Researcher: A tyrosine flanked by phenylalanines marks this site on the target, a nuclear transport factor 2 family protein from Lachnoclostridium.

Target: MLHTFIKDYYNTISFDRVEEWKEEALRDFFVRNAILFEYKDGIYHRKTIEEYVSEFTSLIKFHPECFEKGFQEKQVSVKIIENDIGMLVSSEYEKCYRISGKEIKEYGINNMSIVKEEGILKIACLIC

Starting nanobody: QVQLAESGGGLVQPGGSLRLSCSASGGISLFEIVGWYRQAPGKQRELVASINLRLGDKTNYADSVKGRFTISRDNVEKRVYLEMNNLKPEDTAVYYCNAVRNLSNYWGQGTQVTVSS

The two are predicted to dock like this:
Amino acid sequence: MLHTFIKDYYNTISFDRVEEWKEEALRDFFVRNAILFEYKDGIYHRKTIEEYVSEFTSLIKFHPECFEKGFQEKQVSVKIIENDIGMLVSSEYEKCYRISGKEIKEYGINNMSIVKEEGILKIACLIC
Amino acid sequence: QVQLAESGGGLVQPGGSLRLSCSASGGISLFEIVGWYRQAPGKQRELVASINLRLGDKTNYADSVKGRFTISRDNVEKRVYLEMNNLKPEDTAVYYCNAVRNLSNYWGQGTQVTVSS
């Protein structure tokens, strides 16, 4: 169940063509008030999932040339801690996209706090 | 720590011109895409113009500013400029520099542009 949820998350954020991007599907992985922290350049930047998703959608809309061969986040590893009050996931991933004929590959980490909301797994916090 | 800095805002009469400037503490060339968004009171933030520094400085403009605004890069000064001509009262907003690296967004603090007779 949880391994499938994480696999489905990576499949949902990935697309082969910009027309396949479905921001609603990505938002459905999160509780309504989920919090995202982007870690970059030594600093945590707090965002709502709506802010994070709308920024990515803007890139797709106004700069589709950044996605010549789509966009991929592929699971590299996953570590899970599960107990009575929730689940913690740390997942390494490879991010891949192509711009101006140049393939870009970067590695990152998704740290997720996962809860059940009416029997459905949802991300409550994402640090990435 | 990357920081974006805007300059060039101010008060101008309708029909006037302003030039906004954006710089980055690590150099604007660190970024794939640099652009300008604006937000008027009570309105959603909207894209004004952007330039793709990795794709031959390809530009994109909101329909409302086409023909009046020009985005450009200066490689000598390592800045991105927004030249705003024939300004209208509806252009009044806080203008934010936006930069994208590795598909992550960076934002400046904003500069006020006010177009008033």
């Amino acid at each position: 169940m949880l391994h499938t949820f994480i696999k489905d998350y990576y499949n949902t954020i990935s697309f082969d063509r910009v027309e396949e991007w479905k921001e609603e599907a990505l938002r459905d992985f999160f509780v309504r008030n989920a919090i995202l922290f982007e870690y970059k350049d030594g600093i945590y930047h707090r965002k709502t999932i709506e802010e994070y998703v709308s920024e990515f959608t803007s890139l797709i809309k106004f700069h589709p040339e950044c996605f010549e061969k789509g966009f991929q986040e592929k699971q590299v590893s996953v570590k899970i801690i599960e107990n009575d009050i929730g689940m913690l996931v740390s997942s390494e991933y490879e991010k891949c996209y192509r711009i101006s004929g140049k393939e870009i590959k970067e590695y990152g980490i998704n740290n997720m706090s996962i809860v059940k909301e009416e029997g459905i797994l949802k991300i409550a916090c994402l640090i990435c | 720590q990357v920081q974006l800095a805007e300059s060039g805002g101010g008060l101008v009469q309708p029909g006037g011109s302003l030039r906004l400037s954006c710089s980055a503490s690590g150099g604007i060339s660190l970024f794939e895409i640099v652009g300008w968004y604006r937000q008027a009171p009570g309105k959603q933030r909207e894209l004004v113009a952007s330039i793709n520094l990795r794709l031959g400085d390809k530009t994109n403009y909101a329909d409302s500013v086409k023909g009046r605004f020009t985005i450009s890069r200066d490689n000598v000064e390592k800045r991105v400029y927004l030249e705003m001509n024939n300004l209208k009262p509806e252009d009044t907003a806080v203008y934010y520099c936006n930069a994208v690296r590795n598909l992550s967004n960076y934002w400046g603090q904003g500069t006020q542009v006010t177009v008033s007779s």

Modeller: Every contact and verdict on binding here comes from predicted structures, with nothing measured. Numbering is sequential along each chain, not an antibody scheme. Substituted residues are always the binder's, and the partners they touch are the target's.

Researcher: In CDR3, R101 forms a salt bridge with D41, and L103 nestles against L59, F67, F71 and Y97. What do R101->S and L103->V do?

Modeller: The mutant is a far poorer predicted binder, with no reliable placement. Valine may underfill the hydrophobic pocket, though the two effects cannot be separated.

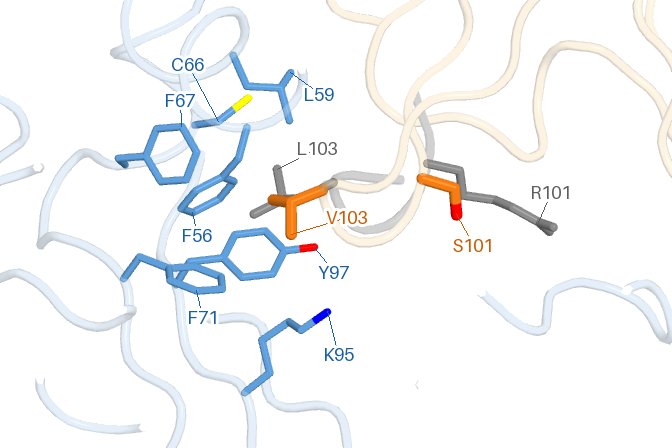
R101->S and L103->V near target L59, F67, F71 and Y97, with old side chains gray, new ones orange and target residues blue. Dashes in these pictures mark polar contacts in a single prediction; some don't hold up in repeat predictions, and the text doesn't count them.

Researcher: And S29->D with E32->D in CDR1? S29 has no steady partner, while E32 hydrogen-bonds to Y97.

Modeller: The calculation favors this pair, making it the incumbent, the design that further substitutions build on. D29 stays free, D32 only grazes I99, and binder R101 loses its salt bridge, so the contacts don't explain the gain.

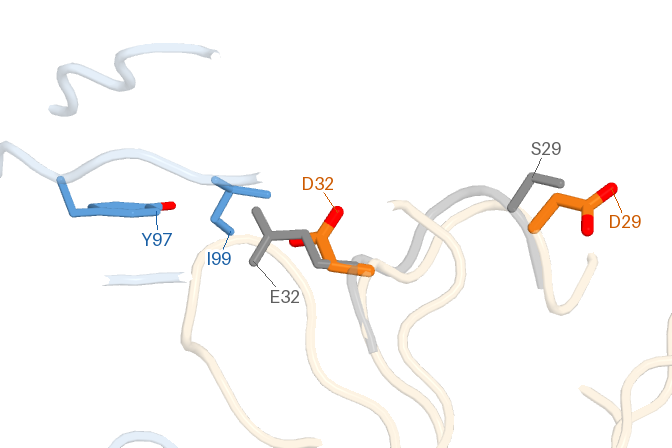
S29->D and E32->D with target Y97 and I99.

Researcher: Binder R54 has a backbone hydrogen bond to S100, and Y106 rests on K40. What about R54->S with Y106->R?

Modeller: That is a poorer predicted binder. S54 keeps the bond and R106 pairs with D41, but binder N105 loses its backbone bond to K40. The new salt bridge may not repay the lost ring packing.

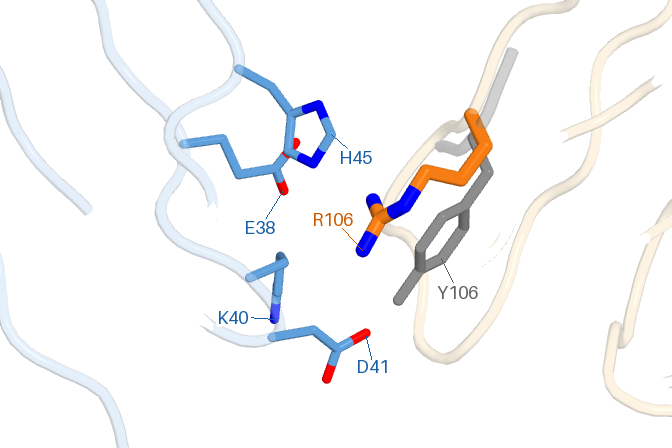
Y106->R beside target K40 and D41.

Researcher: N102->R with S104->Y? N102 hydrogen-bonds to Y97 and E106, and S104 to K40.

Modeller: This is a better predicted binder, and both substitutions carry forward. R102 forms a salt bridge with E106, while Y104 lies against E38 and K40. Either the charge pairing or the packing could be responsible.

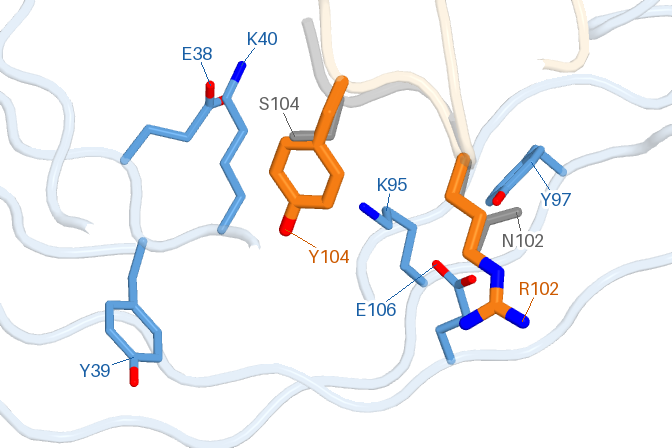
N102->R and S104->Y with target E38, K40 and E106.

Researcher: Take Y104->Q with N105->K. Y104 covers E38 and K40, while N105 touches E55 and bonds to K40 through its backbone.

Modeller: The calculation strongly disfavors it. Q104 keeps only K40, and K105 reaches S58 and L59. Binder S50 and W107 lose their hydrogen bonds to H63 and E55, suggesting a disturbance beyond the loop.

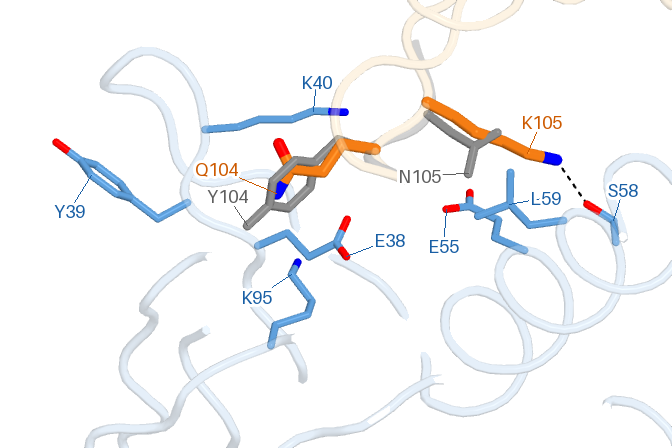
Y104->Q and N105->K among target K40, E55, S58 and L59.

Researcher: What if Y104->M replaces that ring, alongside I33->H, where isoleucine leans on H63?

Modeller: The result is a poorer predicted binder. H33 hydrogen-bonds to H63 and E65, but binder S50 and N60 lose their bonds, and M104 loses E38. The new bonds seem to displace existing ones.

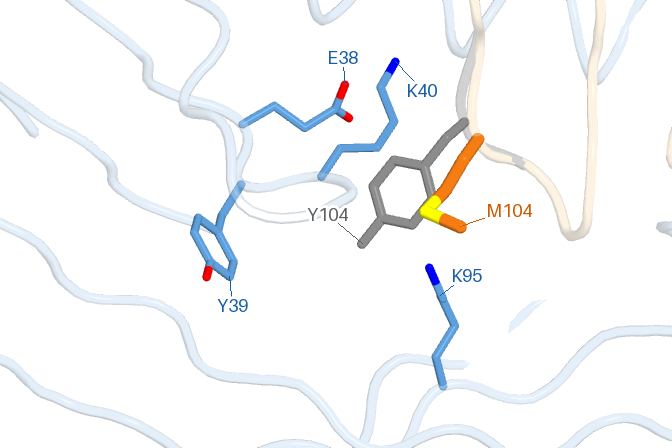
Y104->M near target E38 and K40.

Researcher: Binder L55 touches E65, and Y106 contacts K40 and D41. How do L55->E and Y106->D fare?

Modeller: They are heavily disfavored, and the calculation finds no dependable pose. Each puts an acid beside a target acid, so repulsion is plausible.

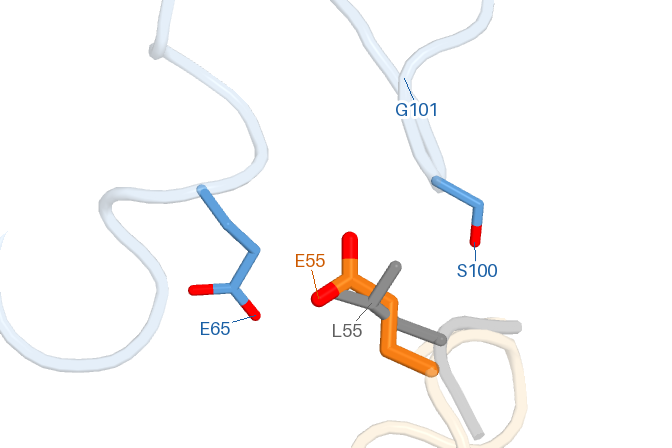
L55->E near target E65 and S100.

Researcher: Suppose R102->Y replaces the partner of E106, and Y106->R the ring on K40 and D41.

Modeller: That gives a much poorer predicted binder, whose position is uncertain. Losing both the salt bridge and the ring packing probably loosens CDR3.

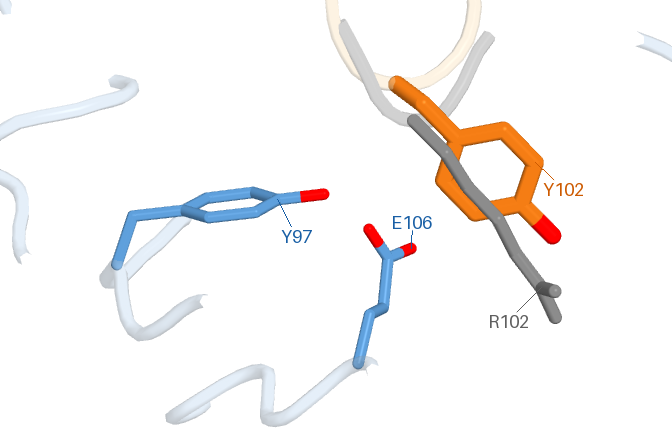
R102->Y beside target Y97 and E106.

Researcher: N52->A with Y104->W? N52 hydrogen-bonds to E65, and Y104 sits on E38 and K40.

Modeller: The calculation disfavors this by a wide margin. W104 extends to H45, but A52 hardly reaches E65, and binder N105 and Y106 lose contacts with K40. Both the missing hydrogen bond and tryptophan's bulk may contribute.

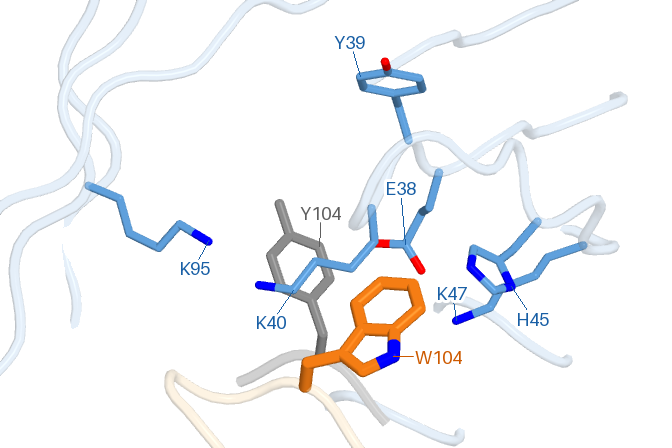
Y104->W with target E38, K40 and H45.

Researcher: Binder S50 bonds to H63, and L103 occupies the hydrophobic pocket. What happens with S50->H and L103->F?

Modeller: The mutant is a far poorer predicted binder and has no trustworthy pose. Either larger side chain could crowd its surroundings.

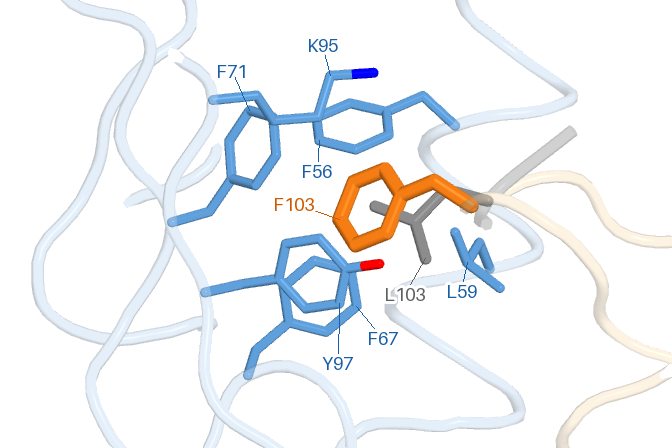
L103->F among target L59, F67, F71 and Y97.

Researcher: Consider V100->W with N105->D. V100 touches L59, and N105 meets K40 and E55.

Modeller: The pair is disfavored by the calculation. W100 covers E55 and L59, while D105 forms salt bridges with K40 and K47 but lies near the acids E38 and E55. Binder L103 loses L59 and W107 its bond to E55, so repulsion or crowding may outweigh the gains.

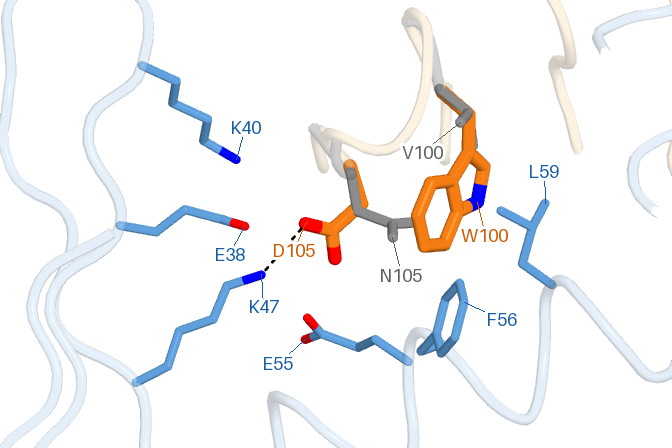
V100->W and N105->D near target K40, K47, E55 and L59.

Researcher: What about L55->D and R102->D, where the present residues meet E65 and E106 respectively?

Modeller: They make a poorer predicted binder. The pose shifts, D55 lies against S100, and D102 sits close to E106, which probably repels it.

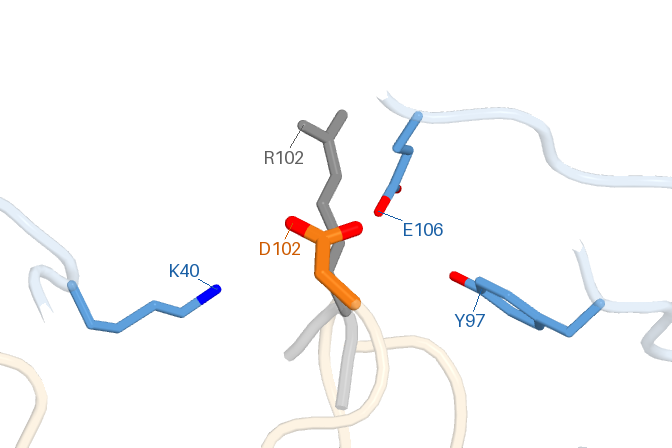
R102->D with target Y97 and E106.

Researcher: And L103->F in the pocket again, now with S50->A at the hydrogen bond to H63?

Modeller: The calculation disfavors it. F103 adds F56 and I99 to the pocket contacts, but A50 scarcely meets H63 and binder R54 loses its bond to S100. Extra packing apparently fails to compensate, though phenylalanine's own effect isn't isolated.

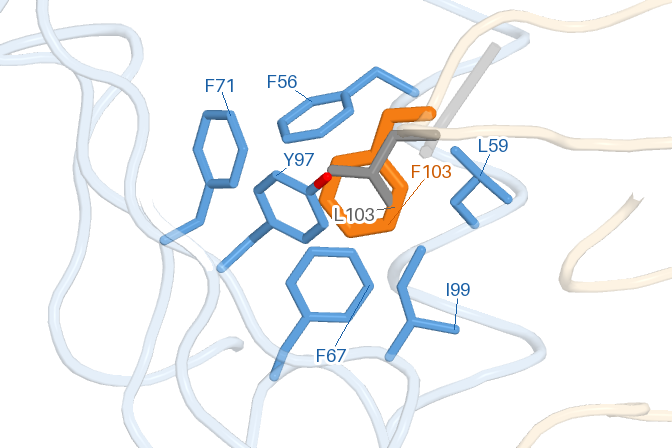
L103->F with target F56, F67, F71 and I99.

Researcher: I33->H with N105->Y? I33 rests on H63, and N105 contacts K40 and E55.

Modeller: This is a much poorer predicted binder. Y105 trades those partners for L59, perhaps too bulky to keep the backbone by K40. H33 again bonds to H63 and E65 as binder S50 and N60 lose their bonds.

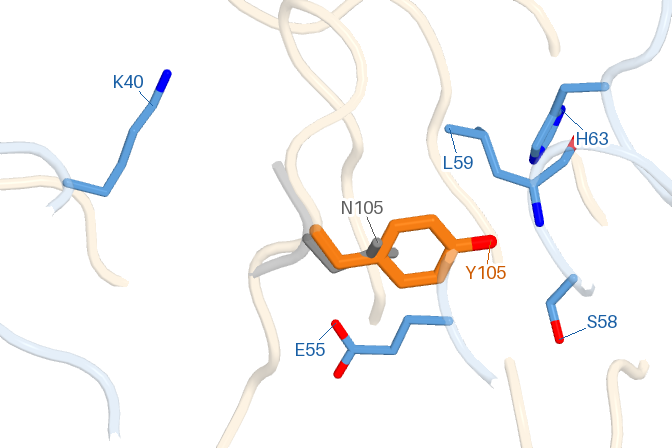
N105->Y near target K40, E55 and L59.

Researcher: How about R102->D with Y104->S, changing the salt bridge to E106 and the ring over E38 and K40?

Modeller: A poorer predicted binder results. S104 only brushes K40, and although binder R101 regains D41, D102 faces E106, again suggesting repulsion.

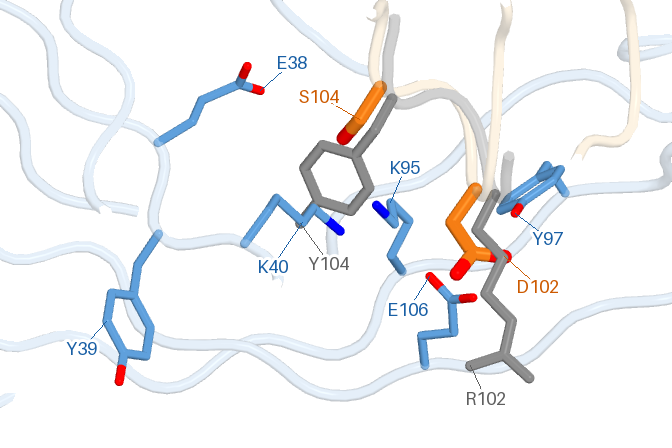
R102->D and Y104->S with target E38, K40 and E106.

Researcher: Pair Y104->S at that same ring with N105->H, where asparagine meets K40 and E55.

Modeller: This is favored by the calculation and becomes the incumbent. S104 hydrogen-bonds to E38 and K40. H105 keeps the backbone bond to K40, bonds to the backbone of E55 and packs against E55 and L59, while binder Y37 gains a bond to S58. Histidine may suit because it reaches L59 without abandoning either old partner, but serine could share the credit.

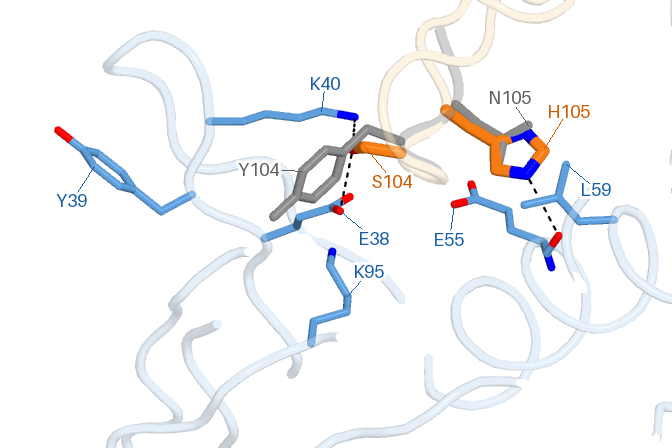
Y104->S and N105->H among target E38, K40, E55 and L59.

Researcher: Binder L55 rests on E65, and S104 now bonds to E38 and K40. What do L55->F and S104->W give?

Modeller: They give a poorer predicted binder. F55 keeps E65 and W104 reaches H45, but binder H105 and Y106 lose contacts with K40. Tryptophan again seems to unseat its neighbors.

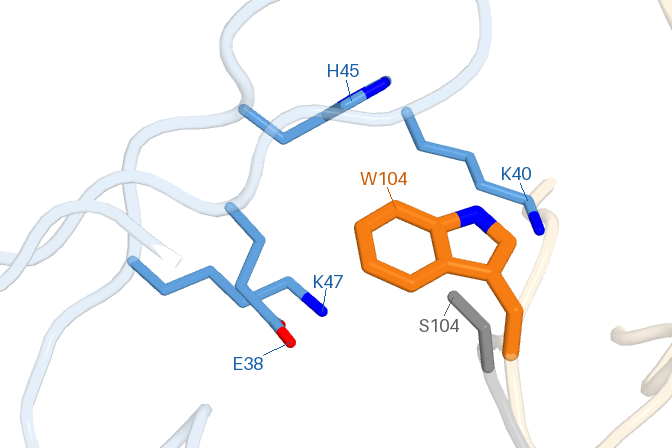
S104->W beside target E38, K40 and H45.

Researcher: And L55->M with H105->T? L55 touches E65, and H105 spans K40, E55 and L59.

Modeller: The calculation disfavors them. M55 adds S100, but T105 retains only E55, and binder Y37 loses S58. Threonine is probably too short to span the patch.

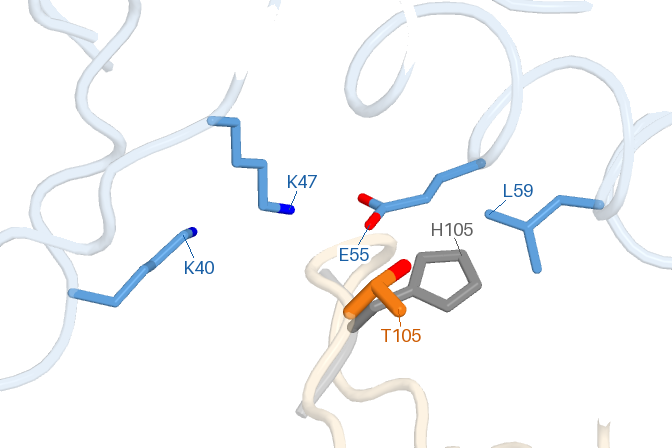
H105->T near target K40, E55 and L59.

Researcher: Which design is best overall?

Modeller: The incumbent, carrying S29->D, E32->D, N102->R and N105->H, with position 104 back at serine. It is a far better predicted binder than the start, and its interface is modelled with moderate confidence.

Its sequence: QVQLAESGGGLVQPGGSLRLSCSASGGIDLFDIVGWYRQAPGKQRELVASINLRLGDKTNYADSVKGRFTISRDNVEKRVYLEMNNLKPEDTAVYYCNAVRRLSHYWGQGTQVTVSS

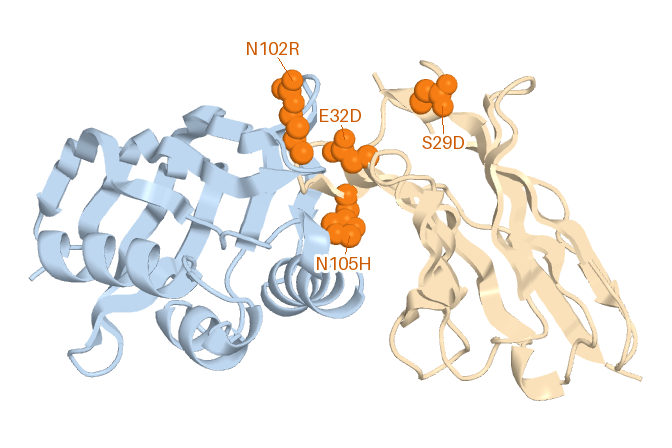
The whole final complex, with the target pale blue, the binder pale orange and side chains that differ from the start as orange spheres.

Researcher: So what does this target want from a binder?

Modeller: Substitutions came in pairs, so preferences at single positions are inferences. In CDR3, the predictions favor a positive charge at 102 facing target E106, leucine at 103 in the aromatic pocket, serine or tyrosine at 104 beside E38 and K40, histidine at 105 across E55 and L59, and tyrosine at 106 against K40 and D41. They also favor keeping binder I33, S50, N52 and L55 around target H63 and E65, and the bond from W107 to E55. They disfavor acids at binder 55, 102, 105 and 106, all near target acids, as well as tryptophan at 104 and histidine at 33, whose new contacts come with the loss of established hydrogen bonds.